# Designing a nanobody against a Prolixibacter TIGR00725 family protein

Target, a TIGR00725 family protein from Prolixibacter: MKTIIGIMGPGESAGKEVCAFAEATGAALAKAGYVVLSGGRAEGVMQAAMKGAAKAGGLTVGILPGSDKKGMSEYVEIPVFTGIGHARNAVNVLSSEVVVAIGLGPGTSSEVSMAIKMKKPVILACMDEPDVQFFSRLGEVVAAGTPEDIVTFIRYKCNQNAHI

Starting nanobody, numbered sequentially along its chain: QVQLVESGGGLVQAGDSLRLSCAASGRGPIIIAVGWFRQAPGKERERVASINWVNRSTDYADSVKGRFTISRDNAKRTLYLQMNTLKPEDTAVYYCAAFDVRGNRYWGQGTQVTVSS

Predicted starting complex, target first:
């Protein structure tokens, strides 16, 4: 069974550096053999992560808020149409073995908080120190400075599960 | 760069308890293990206790099992060592250490623990 890694992050408001980090992370996860999951829209971190993963030959999954392909990233290989709008963010978290949040916005904040509540591993990237500290008060999170560190941490986490 | 600062050392009597703290600050790669080490005069530095961040497993040197407890508070970025039933043999400089995902190790400055009989 393939391991699904969810990439979360701001859409329209995502800056260039955040999107570049997301694209590199999607590619690195795909190269490591992970399935890359996002909210599937052609915006910001979702688009960048899907692009990076697809171009690296990885399997991409998009969990979409609507009932059709409107606004969907062209890099989503497997679309899942939920029709539940913003509530689909919970499906993103539940379907991810690890949640990687790249940048911060209201939707991303809700996904990080849900991941903490659901005891999912959480990796934060491209966030200011006060934001990292805030989530650290709510539960166990790690902050990563590079896509390579993200992949290495996920390998540690998944190998520990496999050994049991 | 990750920086570690120990506190809580001091002079105590055999049988007493002490709690060491290690505050982490700064930025760096993901930390995957943290621990306490000690070095007595004329001896090599030895591992006392460690936590694997990833699976939360703990490990203790045989000489401190049942007496010392390692713990951490992620919100405060702080590592603790609760030392109970202290013995003169526990006299040492105690160091906090962290290991990151890239294989780097970080050390604190050390805090002196002296246990008189």

All structures and outcomes here are computed rather than measured, with each design judged at its predicted interface.

## V101Y

What does tyrosine do at position 101 in CDR3?

Prediction: V101Y is expected to give a weaker binder, so the starting design remains the parent. Val101 rests against target Asp149, Thr152 and Tyr156, whereas the variant finds no reliable placement. The ring is probably too bulky for this helical surface.

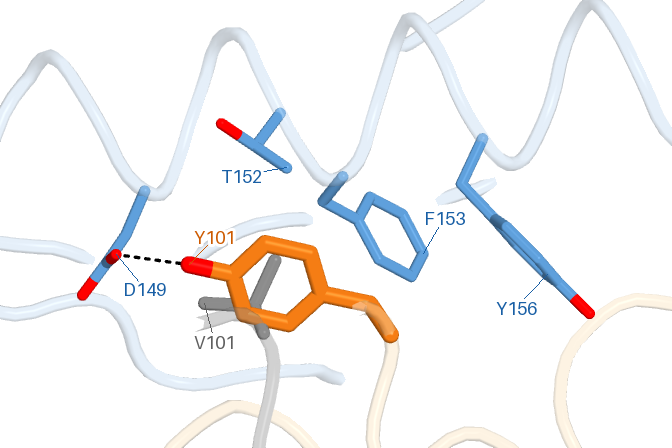
V101Y beside target Asp149, Thr152, Phe153 and Tyr156, with the old side chain gray, the new one orange and target residues blue. The close-ups each come from a single predicted structure, whose polar contacts are dashed; the text counts only contacts that most of the models share.

## V54L and F99L

How do leucines fare in CDR2 and CDR3?

Prediction: The modelled interface improves, and this variant becomes the parent. Leu54 keeps valine's packing against target Tyr156 and Lys157 and its backbone hydrogen bond to Lys157, while also reaching Phe153. Leu99 meets target Ile164, where Phe99 had no lasting contact, and binder Asn52 gains a hydrogen bond to the target's Ala162 backbone. Added nonpolar burial plausibly helps, though neither replacement is tested alone.

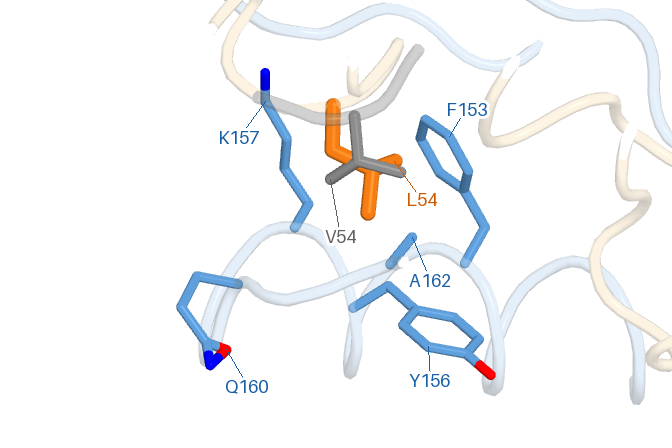
V54L with target Phe153, Tyr156, Lys157, Gln160 and Ala162.

## V34T, N55Y and R102P

What follows from a replacement in each CDR?

Prediction: Binding is predicted to diminish sharply, and the parent stays. Val34 only grazes target Ile164, as Asn55 does Lys157 and Gln160, but Arg102 forms a salt bridge with target Asp149. The variant has no dependable pose. Proline removes that charge and constrains the loop, making it a likely but unproven cause.

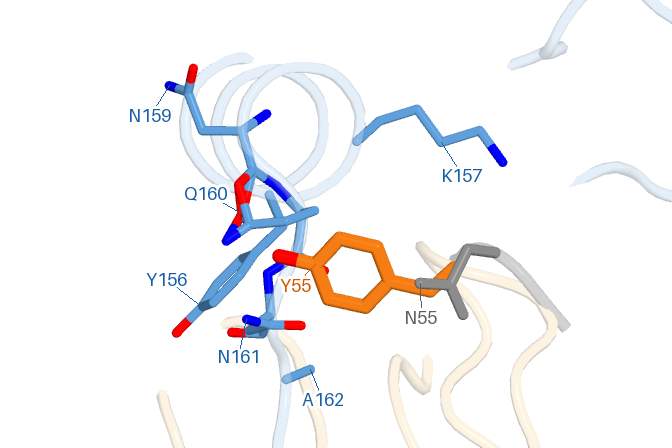
N55Y, overlaid on the parent's pose, near target Lys157, Gln160 and Asn161.

## I32R and A98S

What happens when two nonpolar side chains turn polar?

Prediction: The variant comes out behind in the prediction and is dropped. Ile32 contacts target Tyr156 and Ala162, while Arg32 keeps only Tyr156. Position 98 brushes target Ile164 either way. The hydrogen bonds from binder Asn52 and Leu54 to target Ala162 and Lys157 disappear, suggesting that CDR2 is unsettled, although Leu54 gains target Pro121.

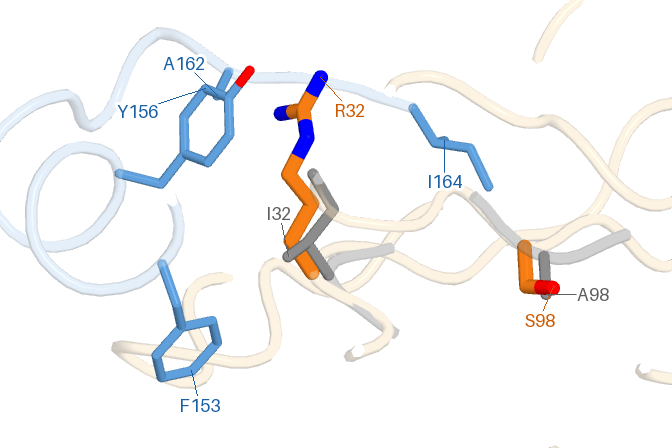
I32R and A98S with target Phe153, Tyr156, Ala162 and Ile164.

## I31S, R56N and G103E

How does a shift toward negative charge play out?

Prediction: Predicted binding is essentially unchanged, and the parent is kept. Asn56 trades arginine's packing and salt bridge with target Glu140 for a hydrogen bond. Glu103, unlike glycine, hydrogen-bonds to target Tyr156, while position 31 stays unengaged. Binder Ile32 and Leu54 add packing, so gains and losses may cancel.

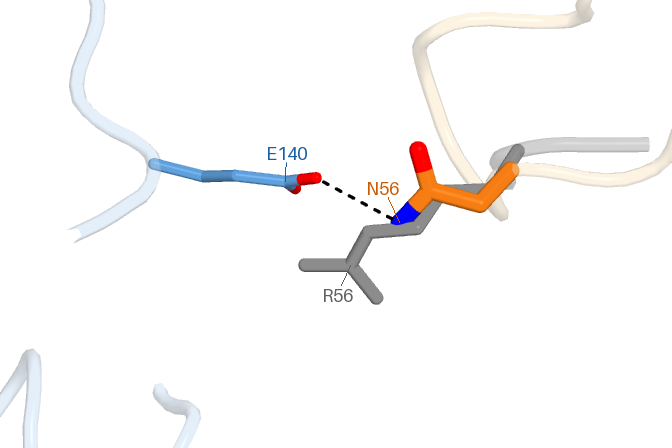
R56N beside target Glu140.

## P29M

Can methionine stand in for the proline in CDR1?

Prediction: The calculation strongly disfavors P29M, so proline stays. Pro29 hardly touches target Asp149, yet the variant cannot be placed with confidence. Direct contacts do not explain this; the rigid ring may hold CDR1 in shape.

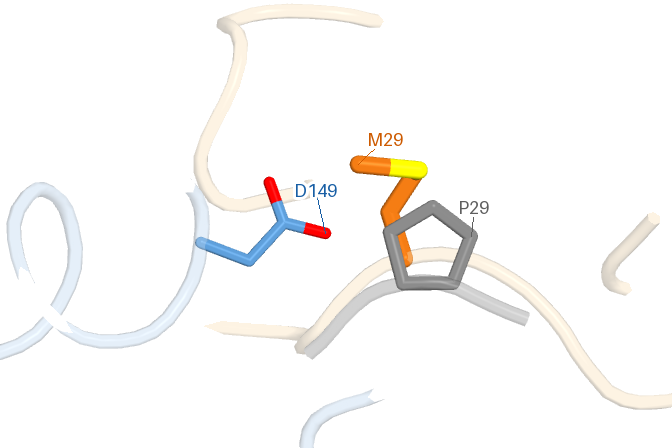
P29M near target Asp149.

## W53L

What does a smaller side chain do at position 53?

Prediction: W53L is predicted to boost binding and joins the parent. Neither tryptophan nor leucine makes steady target contact here. However, binder Ile32 gains packing against target Phe153, and Leu54 against target Gln160 and Ala162. Removing the large ring may let nearby binder residues settle closer.

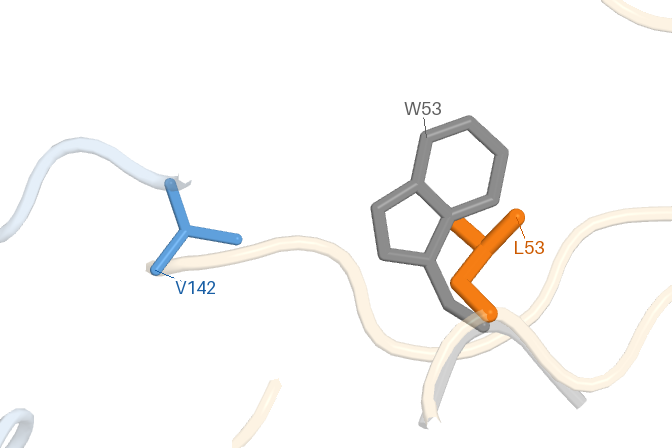
W53L with target Val142.

## I32P and S50L

How do proline in CDR1 and leucine in CDR2 combine?

Prediction: The modelled interface deteriorates severely, and neither replacement is kept. Ile32 lies against target Phe153, Tyr156 and Ala162, while Ser50 merely skims target Ile164. No convincing complex emerges for the variant. Proline could distort CDR1, or leucine could crowd its neighbors.

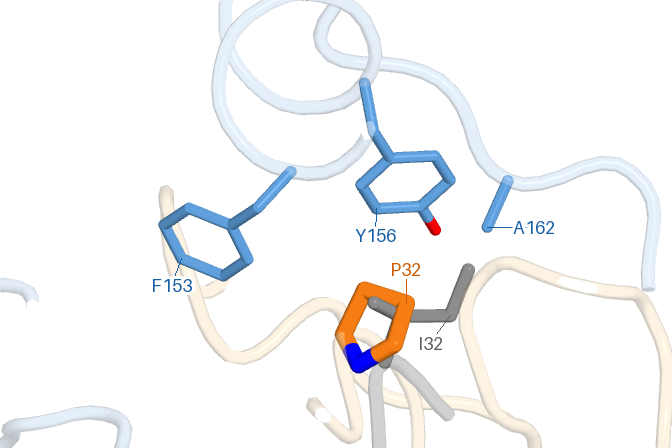
I32P with target Phe153, Tyr156 and Ala162.

## L54I and N55F

What comes of changing adjacent CDR2 residues?

Prediction: This variant is expected to be a weaker binder and is set aside. Ile54 retains target Phe153, Tyr156 and Lys157 but loses Gln160 and Ala162. Phe55 lies against target Lys157, Gln160 and Asn161, giving up asparagine's hydrogen bond to Gln160. Binder Asn52 also loses its bond, now to the Gln160 backbone. The new packing may not repay these polar losses.

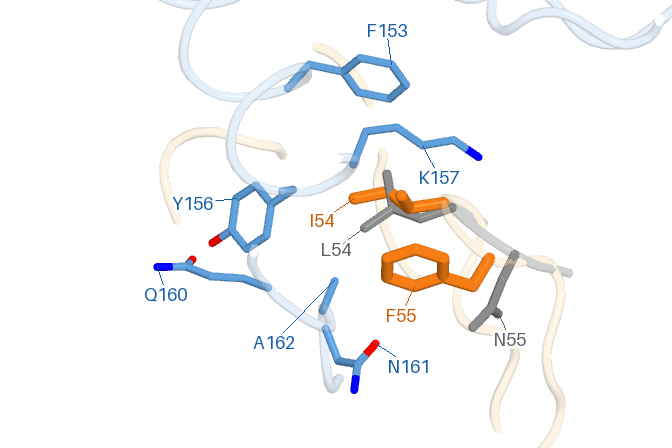
L54I and N55F with target Phe153, Tyr156, Lys157, Gln160 and Asn161.

## I30F and V101I

What happens when two hydrophobic contact residues grow?

Prediction: The pair falls far behind in the prediction, leaving the parent unchanged. Ile30 sits against target Val142, Ala144 and Phe153, and Val101 against target Asp149, Thr152, Phe153 and Tyr156. The variant lacks a trustworthy pose, suggesting that at least one site has little spare room.

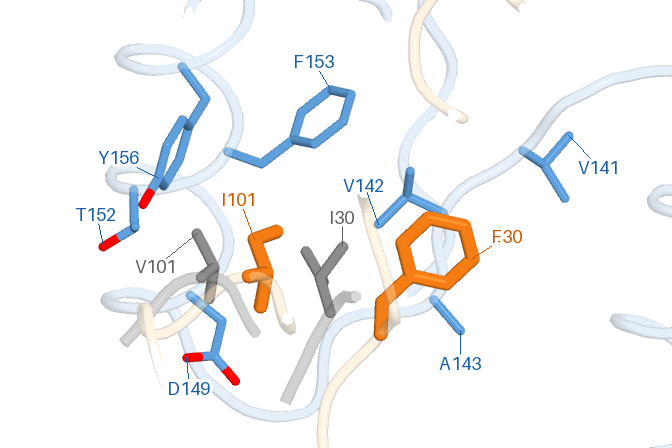
I30F and V101I with target Val142, Asp149, Thr152, Phe153 and Tyr156.

## V34Q and G35A

How does the end of CDR1 respond to larger residues?

Prediction: The calculation finds little difference, so the parent stands. Ala35 packs against target Ile164, which glycine only grazes, and position 34 remains marginal. Binder Arg47 and Asn74 gain hydrogen bonds to the target, but Phe37 and Arg56 lose packing and Arg72 loses its salt bridge with target Glu140. These shifts appear to balance.

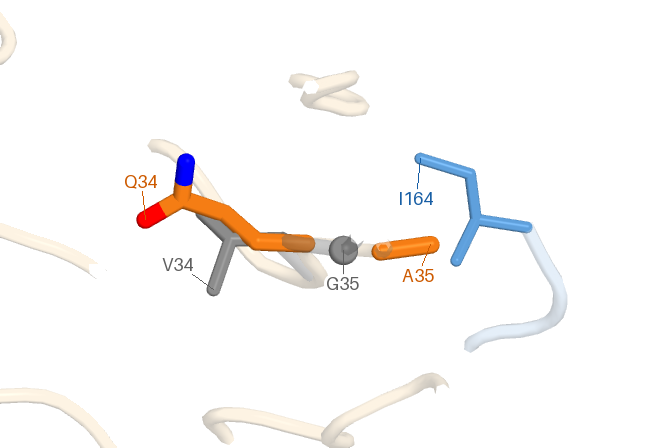
V34Q and G35A beside target Ile164.

## I32Y, L99Y and R102G

What do two tyrosines and a glycine bring?

Prediction: A much weaker binder is expected, and the variant is discarded. In the parent, Ile32 meets target Phe153, Tyr156 and Ala162, Leu99 meets target Ile164, and Arg102 pairs with target Asp149. The variant's placement is uncertain. Aromatic crowding, the missing charge or both could be responsible.

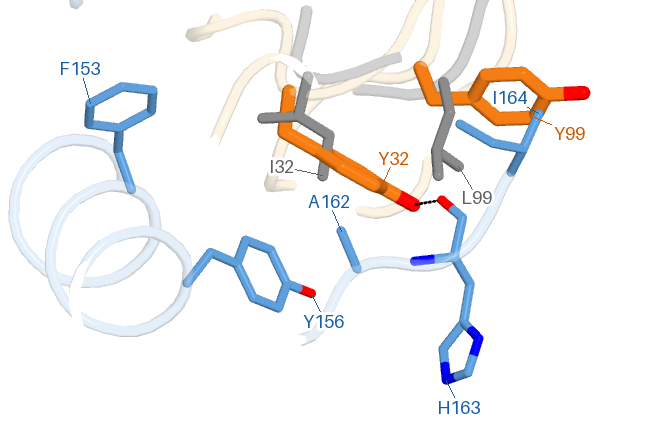
I32Y and L99Y with target Phe153, Tyr156, Ala162, His163 and Ile164.

## G35N and L54V

What if valine returns to position 54 alongside asparagine at 35?

Prediction: The combination is heavily disfavored by the calculation and is not carried forward. Asn35 loses glycine's faint contact with target Ile164. Val54 reaches that residue but gives up target Gln160 and Ala162. Binder Ile32 loses target Phe153 and Ala162, and Ala33 loses target Ile164, so looser CDR1 packing may contribute.

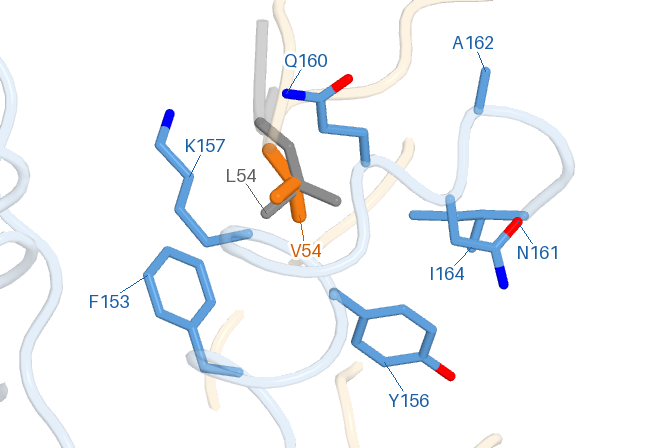
L54V with target Phe153, Tyr156, Lys157, Gln160, Ala162 and Ile164.

## N52G

What does removing the side chain at position 52 do?

Prediction: N52G is predicted to diminish binding greatly, so asparagine remains. Asn52 hydrogen-bonds to the backbone of target Gln160, whereas glycine makes no lasting contact. Binder Asn55 also loses its bond to Gln160, and Leu54 its packing against target Gln160 and Ala162. Asn52 probably organizes CDR2 as well as touching the target.

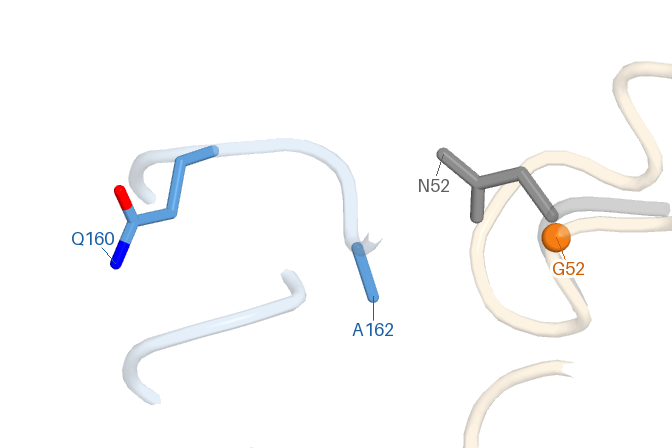
N52G near target Gln160 and Ala162.

## A33D, L54I and R56Y

How does aspartate in CDR1 combine with isoleucine and tyrosine in CDR2?

Prediction: The variant comes out ahead in the prediction and becomes the parent. Asp33 keeps alanine's contact with target Ile164. Ile54 holds target Phe153, Tyr156 and Lys157, exchanging Gln160 and Ala162 for Ile164. Tyr56 rests against target Glu140 without arginine's salt bridge. Binder Ile32 shifts from target Phe153 and Ala162 to Ile164, which binder Phe37 releases. Repacking around Ile164 may help, but no single replacement can take the credit, and L54I is disfavored when paired with N55F.

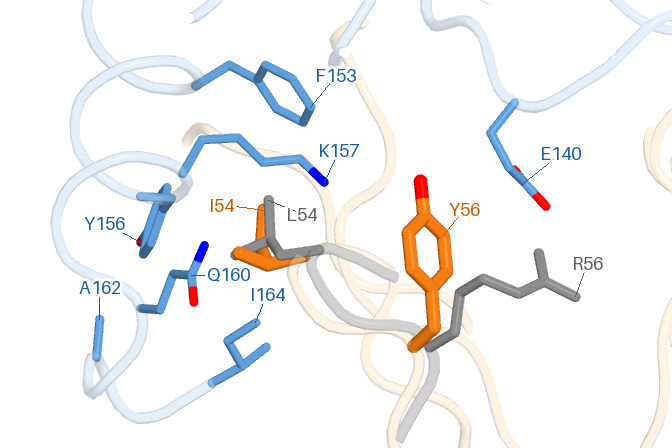
L54I and R56Y with target Glu140, Phe153, Tyr156, Lys157 and Ile164.

## A33D, W53L, V54I, R56Y and F99L together

The best design overall carries these replacements and is expected to be a far stronger binder than the starting nanobody, with a confidently modelled interface.

Final sequence: QVQLVESGGGLVQAGDSLRLSCAASGRGPIIIDVGWFRQAPGKERERVASINLINYSTDYADSVKGRFTISRDNAKRTLYLQMNTLKPEDTAVYYCAALDVRGNRYWGQGTQVTVSS

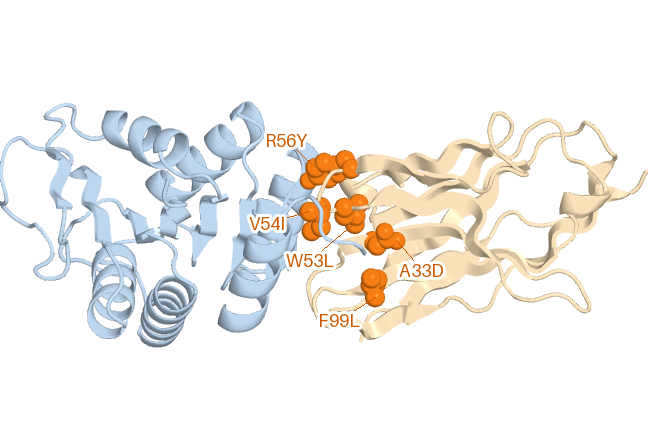
The whole final complex, with the target pale blue, the binder pale orange and side chains that differ from the start as orange spheres.

## What this target wants from a binder

The predictions favor medium-sized aliphatic side chains along the target helix bearing Phe153 and Tyr156, supplied by binder Ile30, Ile32, Val101 and, depending on its neighbors, leucine or isoleucine at 54. Binder positions 32, 33, 52 and 54 gather around the target's terminal Ile164. Leucine is favored over tryptophan at 53, apparently indirectly.

Around this core, the favored design pairs binder Arg102 with target Asp149 and framework Arg72 with target Glu140. Binder Asn74 hydrogen-bonds to the target backbone at Ser136 and Gly139, and Ala75 rests against target Arg137. Binder position 56 need not be charged.

The clearest predicted warnings are against replacing binder Pro29 with methionine, Asn52 with glycine or Val101 with tyrosine. Combined replacements also argue, less directly, against aromatic bulk at 30 or 32, arginine or proline at 32, and removing Arg102.